A nanobody against an Endozoicomonas NlpC/P60 protein, edit by edit

The starting design is a 119-residue nanobody (VHH) that sits on its target using all three CDRs and part of its framework. The target is an NlpC/P60 domain-containing protein from an unclassified Endozoicomonas, and the sequence may cover just one domain of it. All structures and outcomes here are model predictions, so experiments could tell a different story.

Target: MNIIPYLDRYWKKGEYDCWSLVREVYRQEAGIDLPVIVVDVDNLRDVLRAFTDEHNLSCWHPVPEPEHLCLAFFSPGRHHTTHCGIWLDIADGRFLHLPRNSFTVCEDRQGLERGGWVNPSFYRYSASSGVS

Starting nanobody: QVKLEESGGGLVQAGRSLRLSCAASEHLSVIQPMGWFRQAPGKERESVAVIDLDLDLRSYADSVKGRFTISRDNAKKTLYLQMNSLKPEDTAVYYCAAKRFGESEVNSWGQGTQVTVSS

Here is the predicted structure of the unmutated complex.
Amino acid sequence: MNIIPYLDRYWKKGEYDCWSLVREVYRQEAGIDLPVIVVDVDNLRDVLRAFTDEHNLSCWHPVPEPEHLCLAFFSPGRHHTTHCGIWLDIADGRFLHLPRNSFTVCEDRQGLERGGWVNPSFYRYSASSGVS
Amino acid sequence: QVKLEESGGGLVQAGRSLRLSCAASEHLSVIQPMGWFRQAPGKERESVAVIDLDLDLRSYADSVKGRFTISRDNAKKTLYLQMNSLKPEDTAVYYCAAKRFGESEVNSWGQGTQVTVSS
Repeated sequence: MNIIPYLDRYWKKGEYDCWSLVREVYRQEAGIDLPVIVVDVDNLRDVLRAFTDEHNLSCWHPVPEPEHLCLAFFSPGRHHTTHCGIWLDIADGRFLHLPRNSFTVCEDRQGLERGGWVNPSFYRYSASSGVS
Repeated sequence: QVKLEESGGGLVQAGRSLRLSCAASEHLSVIQPMGWFRQAPGKERESVAVIDLDLDLRSYADSVKGRFTISRDNAKKTLYLQMNSLKPEDTAVYYCAAKRFGESEVNSWGQGTQVTVSS
């Protein structure tokens, strides 16, 4: 997968955040139109509510090991905010994500942990999972 | 935080070249990503070029592709922007930006260096 098109994205409050990057990658790489999460990602309760919306949750299936393009969800820790990104099967595993006030970051597990993001949860997307 | 200092700006005639430098206070191995933004008078700051220092991947704004090249010198802790075939619309203050490896937010911007391209 070519990540170069995504590297120049820059975080902008109310306009382009971590979920915006996830949506763009899914559209471009998988042809999947993920729903807009119309909440302030700085507020954990609002993000969790948007993510647990019945329709959104029914499309996401937890997996024990990361898979290419799977959603990585980071619980609040020392940062007190939720965050998301995409795991990519490149260079022995990389996380593509958009932190606040930053360019897109592509880093391994060690890089995330140094930034305070530990124990990510991984989810596979399946549009058909909500009917079974 | 990483401290960043830009240099190499100035007044140049259209069609000419400039090279901007960004000196970092830390070795580039602890910085990811690193890049250049610019802000013209009355406009929002926009991305110009970004380098992923880990994978050595480079991304450019469409308006500068083929004219600008981002590069680095790890020994000098320096990021460069080679700007060829300059146009009046490239006139802006150019900022270096860097995120210290593993941080959740971008912590470092330079003070900026003015580039003015005259016709």

Numbering is sequential along each chain, with no antibody scheme. The nanobody's Pro33, Phe37 and Val50 gather around target Phe103, while Phe37 and Trp109 lie against target Tyr10. In CDR2, Leu57 and Ser59 meet the target's N-terminal stretch, and CDR3 runs along the target loop from Pro99 to Ser102. Salt bridges join nanobody Glu44, Asp54 and Glu105 to target Lys12, Arg94 and Arg100, respectively. Each step edits the reference, meaning the best design so far, and is compared with it.

Step 1. The edit is Lys99Leu in CDR3, where the lysine rests against target Pro99 and Val105. Predicted affinity falls sharply. The model cannot place the variant with confidence, so there are no new contacts to interpret. Leucine is shorter, branched and uncharged, but the contacts do not reveal which difference matters in this setting.

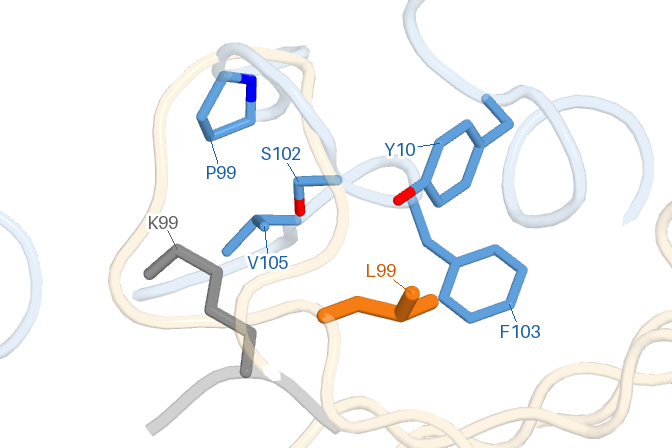
Lys99Leu laid onto the reference pose near target Pro99, Phe103 and Val105, with the old side chain gray, the new one orange and target residues blue. Throughout, dashed lines are the polar contacts of just the one model drawn; the text goes by what most predictions agree on, which may be fewer bonds.

Step 2. Val50Met in CDR2 comes with Val106Thr in CDR3. Val50 contacts target Asp8 and Phe103, while Val106 lies against target Asn101 and Ser102 and makes a backbone-to-backbone hydrogen bond with Asn101. The pair is strongly disfavored by the calculation, and no reliable pose emerges. Methionine may be too long for its spot, or threonine too polar for its own, but the two cannot be separated.

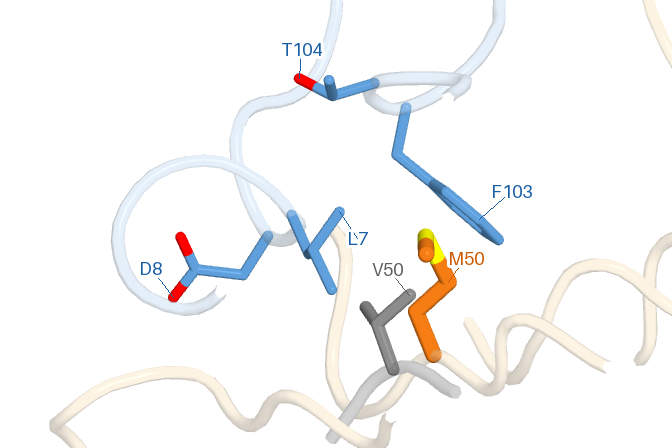
Val50Met beside target Leu7, Asp8 and Phe103.

Step 3. Leu55Tyr changes a CDR2 residue that only grazes target Ile3, Ile90, Ala91, Arg94 and Cys106, and Ser104Thr changes a CDR3 residue that leans on target His79. By the model, this variant is much less likely to bind. Its placement is uncertain. Both edits add bulk, so crowding at either site is possible, though nothing confirms it.

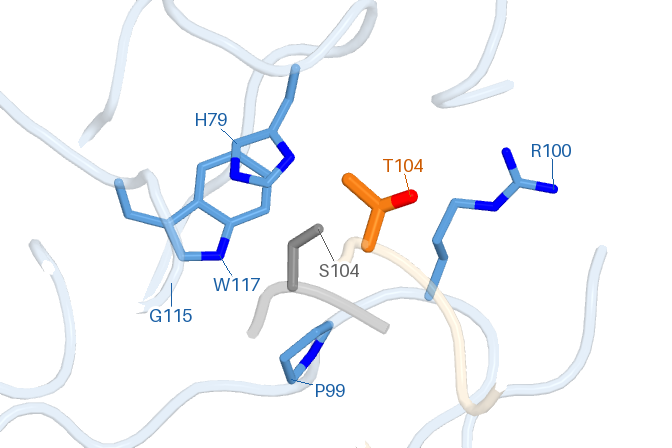
Ser104Thr with target His79, Pro99, Arg100 and Trp117.

Step 4. Gln32Trp in CDR1 is paired with Glu105Lys in CDR3. The glutamine just reaches target Cys106, and the glutamate forms the salt bridge with target Arg100. The variant scores far below the reference and has no dependable pose. Putting a positive charge where an acid faced an arginine is a plausible cause, although the large tryptophan could also contribute.

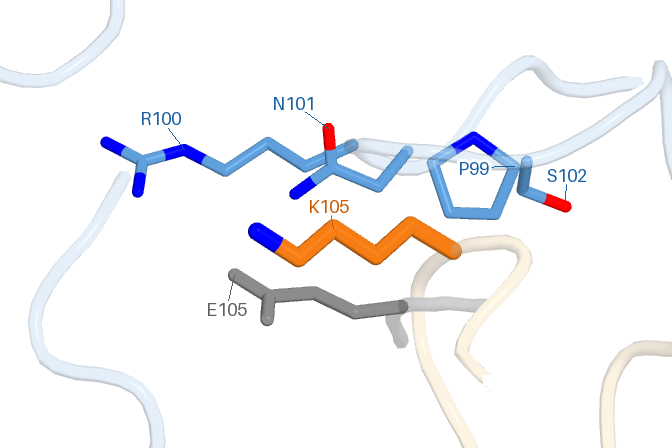
Glu105Lys laid onto the reference pose near target Arg100, Asn101 and Ser102.

Step 5. The edits are Asp52Pro, at a CDR2 position in light contact with target Leu7 and Cys106, and Ser104Ala, at the serine against target His79. Predicted affinity is much lower, and the model settles on no clear arrangement. Proline restricts the backbone and might distort CDR2, while alanine removes a hydroxyl. Both variants that change Ser104 carry a second edit, so neither shows that the serine itself is needed.

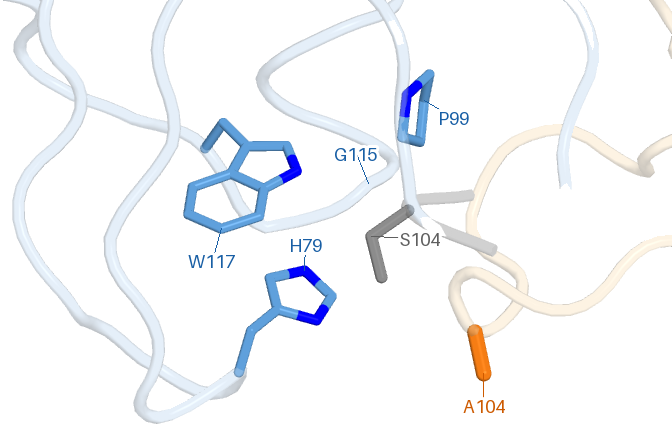
Ser104Ala laid onto the reference pose beside target His79, Pro99 and Trp117.

Step 6. Glu105Trp, on its own, replaces the salt-bridge partner of target Arg100. The calculation disfavors it heavily, again without a trustworthy pose. The result belongs to position 105 alone, and suggests that this polar target loop suits an acid better than a bulky aromatic. Lost charge and added size could both play a part.

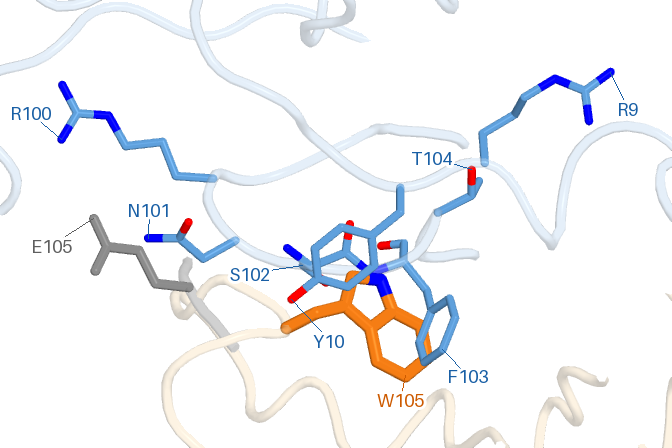
Glu105Trp laid onto the reference pose among target Tyr10, Arg100, Asn101 and Ser102.

Step 7. Val50Asn puts an amide in place of the valine that touches target Asp8 and Phe103. Predicted affinity falls. Asn50 hydrogen-bonds to the backbone of target Leu7 but gives up the valine's packing. Elsewhere, nanobody Ser59 gains packing against target Ile4, Leu57 loses target Leu7, and Val106 loses its backbone bond to target Asn101. One new hydrogen bond apparently does not make up for a nonpolar contact with the phenylalanine ring and the other losses.

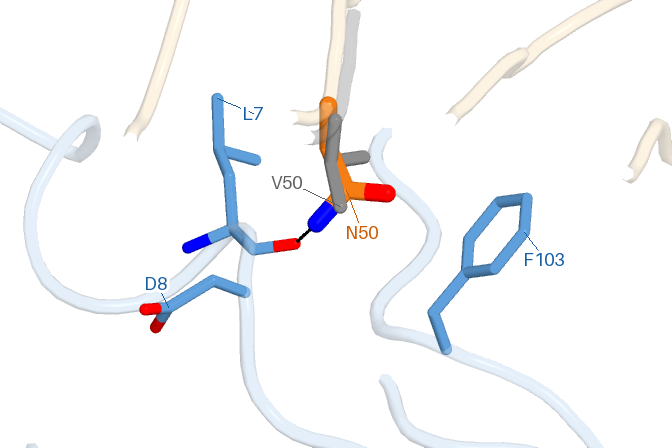
Val50Asn with target Leu7, Asp8 and Phe103.

Step 8. Gln32Lys and Pro33Ile change neighbors in CDR1, where the glutamine brushes target Cys106 and the proline sits on target Phe103 and Val105. Predicted affinity rises sharply, and both edits are carried forward as the new reference. Lys32 hydrogen-bonds to the backbone of target Cys106, and Ile33 keeps both of the proline's partners. Nanobody Ser47 now touches target Phe103 and bonds to the backbone of Asp8, and Val50 reaches target Leu7. The Asp54 salt bridge and the Trp109 contact with target Tyr10 disappear. Probably CDR1 fits the target's short Val105 to Glu107 strand better and the whole nanobody reseats, but neither edit can take the credit alone.

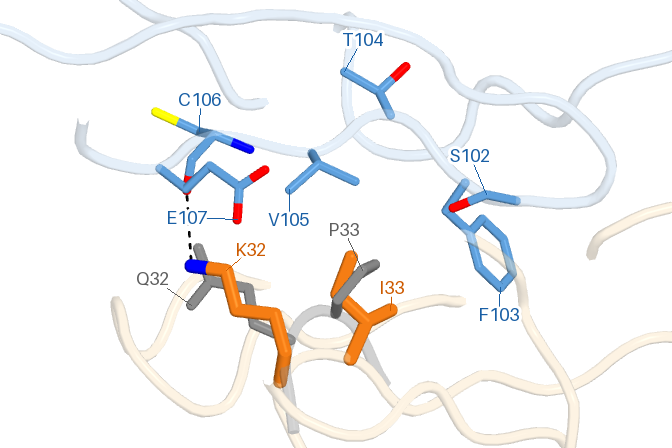
Gln32Lys and Pro33Ile along target Phe103, Val105, Cys106 and Glu107.

Step 9. Glu105Thr shortens a side chain that, in this reference, lies against target Arg100 and Asn101 and hydrogen-bonds to Asn101. The variant is less likely to bind, by the model. Thr105 keeps only the packing on Asn101. Threonine is polar but seems to lack the reach of glutamate, whose carboxylate also suits the nearby arginine.

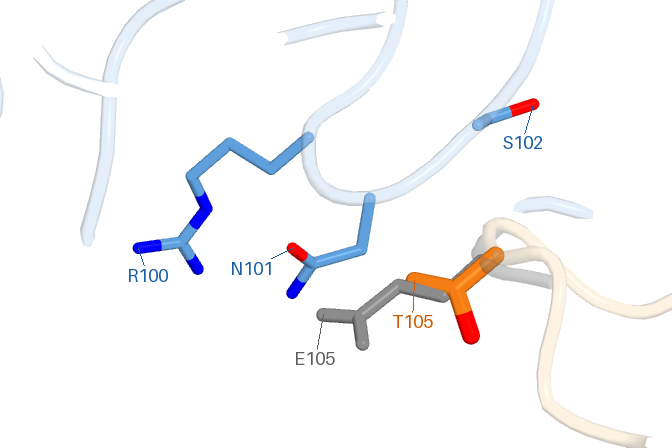
Glu105Thr facing target Arg100, Asn101 and Ser102.

Step 10. Gly35Val adds a side chain at the end of CDR1, where the glycine makes only glancing contact with target Phe103. This scores far below the reference, with no convincing pose. A light contact need not mean spare room: the absence of a side chain may be what lets the target's ring settle among the surrounding nanobody residues.

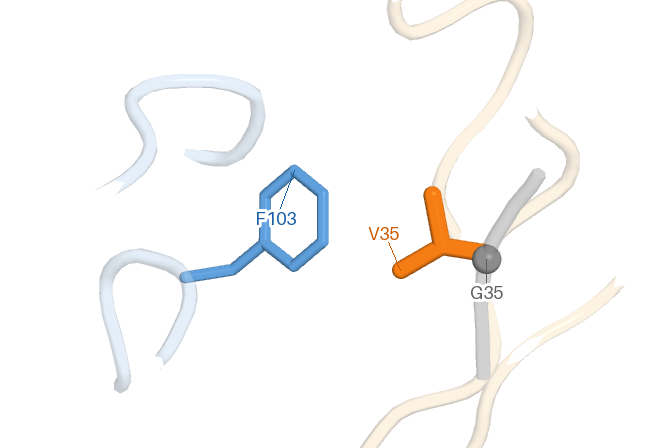
Gly35Val next to target Phe103.

Step 11. Leu55Trp enlarges a CDR2 residue that now rests on target Cys106. Predicted affinity is lower. Trp55 keeps that contact and adds one with target Arg94, so the contacts alone do not explain the drop.

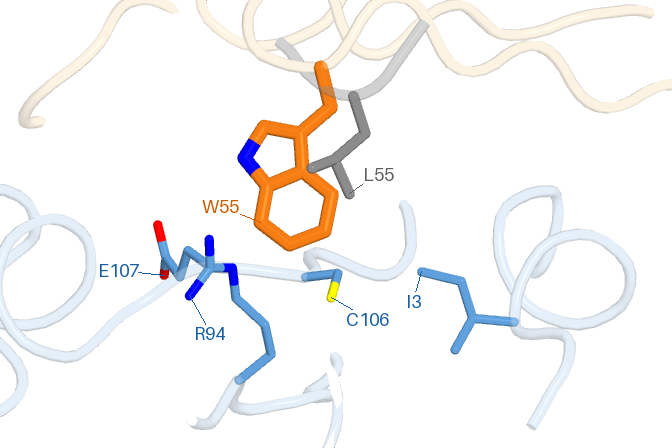
Leu55Trp near target Ile3, Arg94 and Cys106.

Step 12. Gly35Gln is combined with Val106Ile. The glycine skims target Phe103, and the valine touches target Ser102 while holding its backbone bond to Asn101. Predicted affinity falls steeply, and the binding mode is left unresolved. Crowding at position 35 would agree with step 10, but the extra carbon of Ile106 cannot be ruled out.

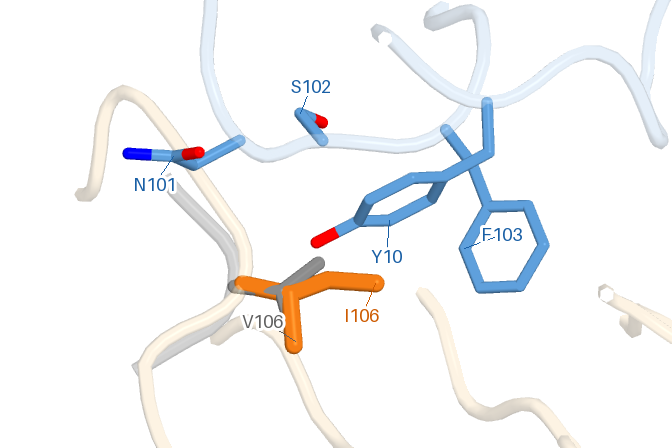
Val106Ile laid onto the reference pose beside target Tyr10, Asn101, Ser102 and Phe103.

Step 13. Lys99Leu returns, this time with Lys32 and Ile33 in place, and with the lysine only loosely touching target Pro99, Ser102 and Val105. The calculation favors it, so it joins the reference. Leu99 packs against target Phe103. Nanobody Val106 also reaches that ring, although Ser47 leaves it, while Lys32 gains target Val105 and Trp109 regains target Tyr10. The same edit was strongly disfavored in step 1, so its value depends on the CDR1 edits. They likely create a seating in which leucine can help enclose Phe103.

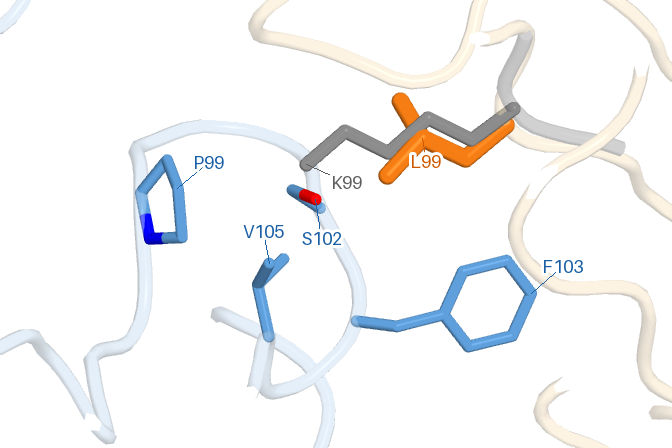
Lys99Leu with target Pro99, Ser102, Phe103 and Val105.

Step 14. Ile33Val and Leu99Ala trim two residues that contact target Phe103, with the isoleucine also touching Val105. The variant is far less likely to bind, by the model. Val33 keeps only Phe103, and Ala99 just brushes target Ser102. Nanobody Lys32 trades its bond to the Cys106 backbone for a salt bridge with target Glu107, and Leu57 loses target Leu7. Meanwhile Asp54 regains its salt bridge, Ala97 meets Phe103, and Glu44 escapes the like charge of target Glu15. Even with better-looking charge pairing, the thinner hydrophobic packing appears to dominate.

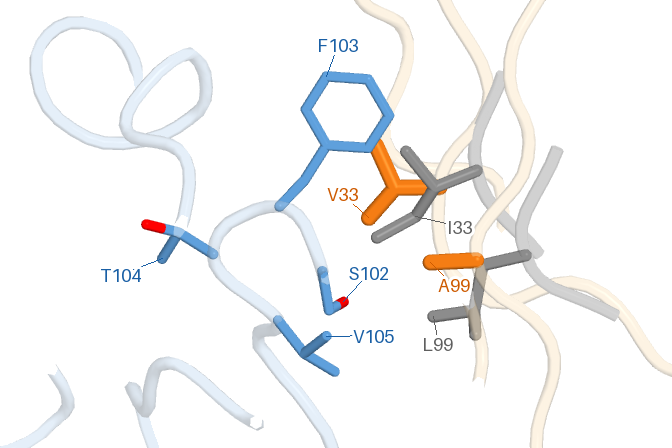
Ile33Val and Leu99Ala around target Ser102, Phe103 and Val105.

Step 15. Ile33Gly removes the side chain lying on target Phe103 and Val105, and Gly35Thr adds one where the glycine grazes Phe103. Predicted affinity is much lower. Thr35 does pack on the ring, but Gly33 hardly reaches it. Nanobody Phe37 loses Phe103 too, and Ser47 and Ser59 lose their bond and packing, respectively, at target Asp8. Moving bulk from position 33 to 35 probably reshapes the pocket and pushes the framework away, though neither edit is isolated.

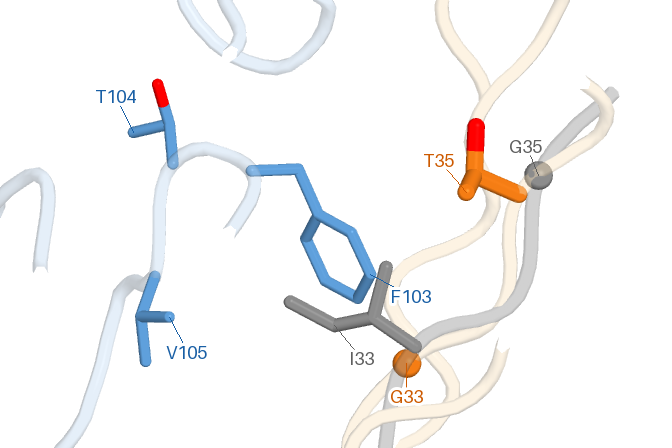
Ile33Gly and Gly35Thr beside target Phe103, Thr104 and Val105.

The best design overall comes from step 13 and carries Gln32Lys, Pro33Ile and Lys99Leu. Its predicted affinity is far higher than that of the start, and its interface is modelled with confidence.

Final nanobody: QVKLEESGGGLVQAGRSLRLSCAASEHLSVIKIMGWFRQAPGKERESVAVIDLDLDLRSYADSVKGRFTISRDNAKKTLYLQMNSLKPEDTAVYYCAALRFGESEVNSWGQGTQVTVSS

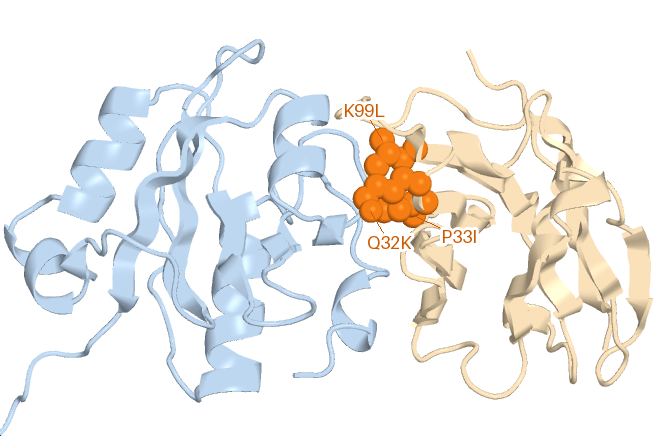
The whole final complex, with the target pale blue, the nanobody pale orange and the side chains that differ from the start as orange spheres.

So what does this target want? The predictions favor a nonpolar pocket around its Phe103, built from nanobody Ile33, Phe37, Val50, Leu99 and Val106, with glycine kept at 35. Leucine at 99 is favored only once Lys32 and Ile33 are present. Around that pocket, the best design has Phe37, Val106 and Trp109 on target Tyr10, and Leu57 on target Ile3, Ile4 and Leu7. Hydrogen bonds to the target's backbone hold the edges: Lys32 to Cys106, Ser47 to Asp8, Ser59 to Ile4 and Val106 to Asn101. At position 105, near target Arg100 and Asn101, glutamate is preferred over every replacement tried.

The calculations argue against a side chain at 35, asparagine at 50, an aromatic at 55, and shrinking 33 and 99 together. They also caution against trading hydrophobic packing around target Phe103 for extra salt bridges or a lone hydrogen bond.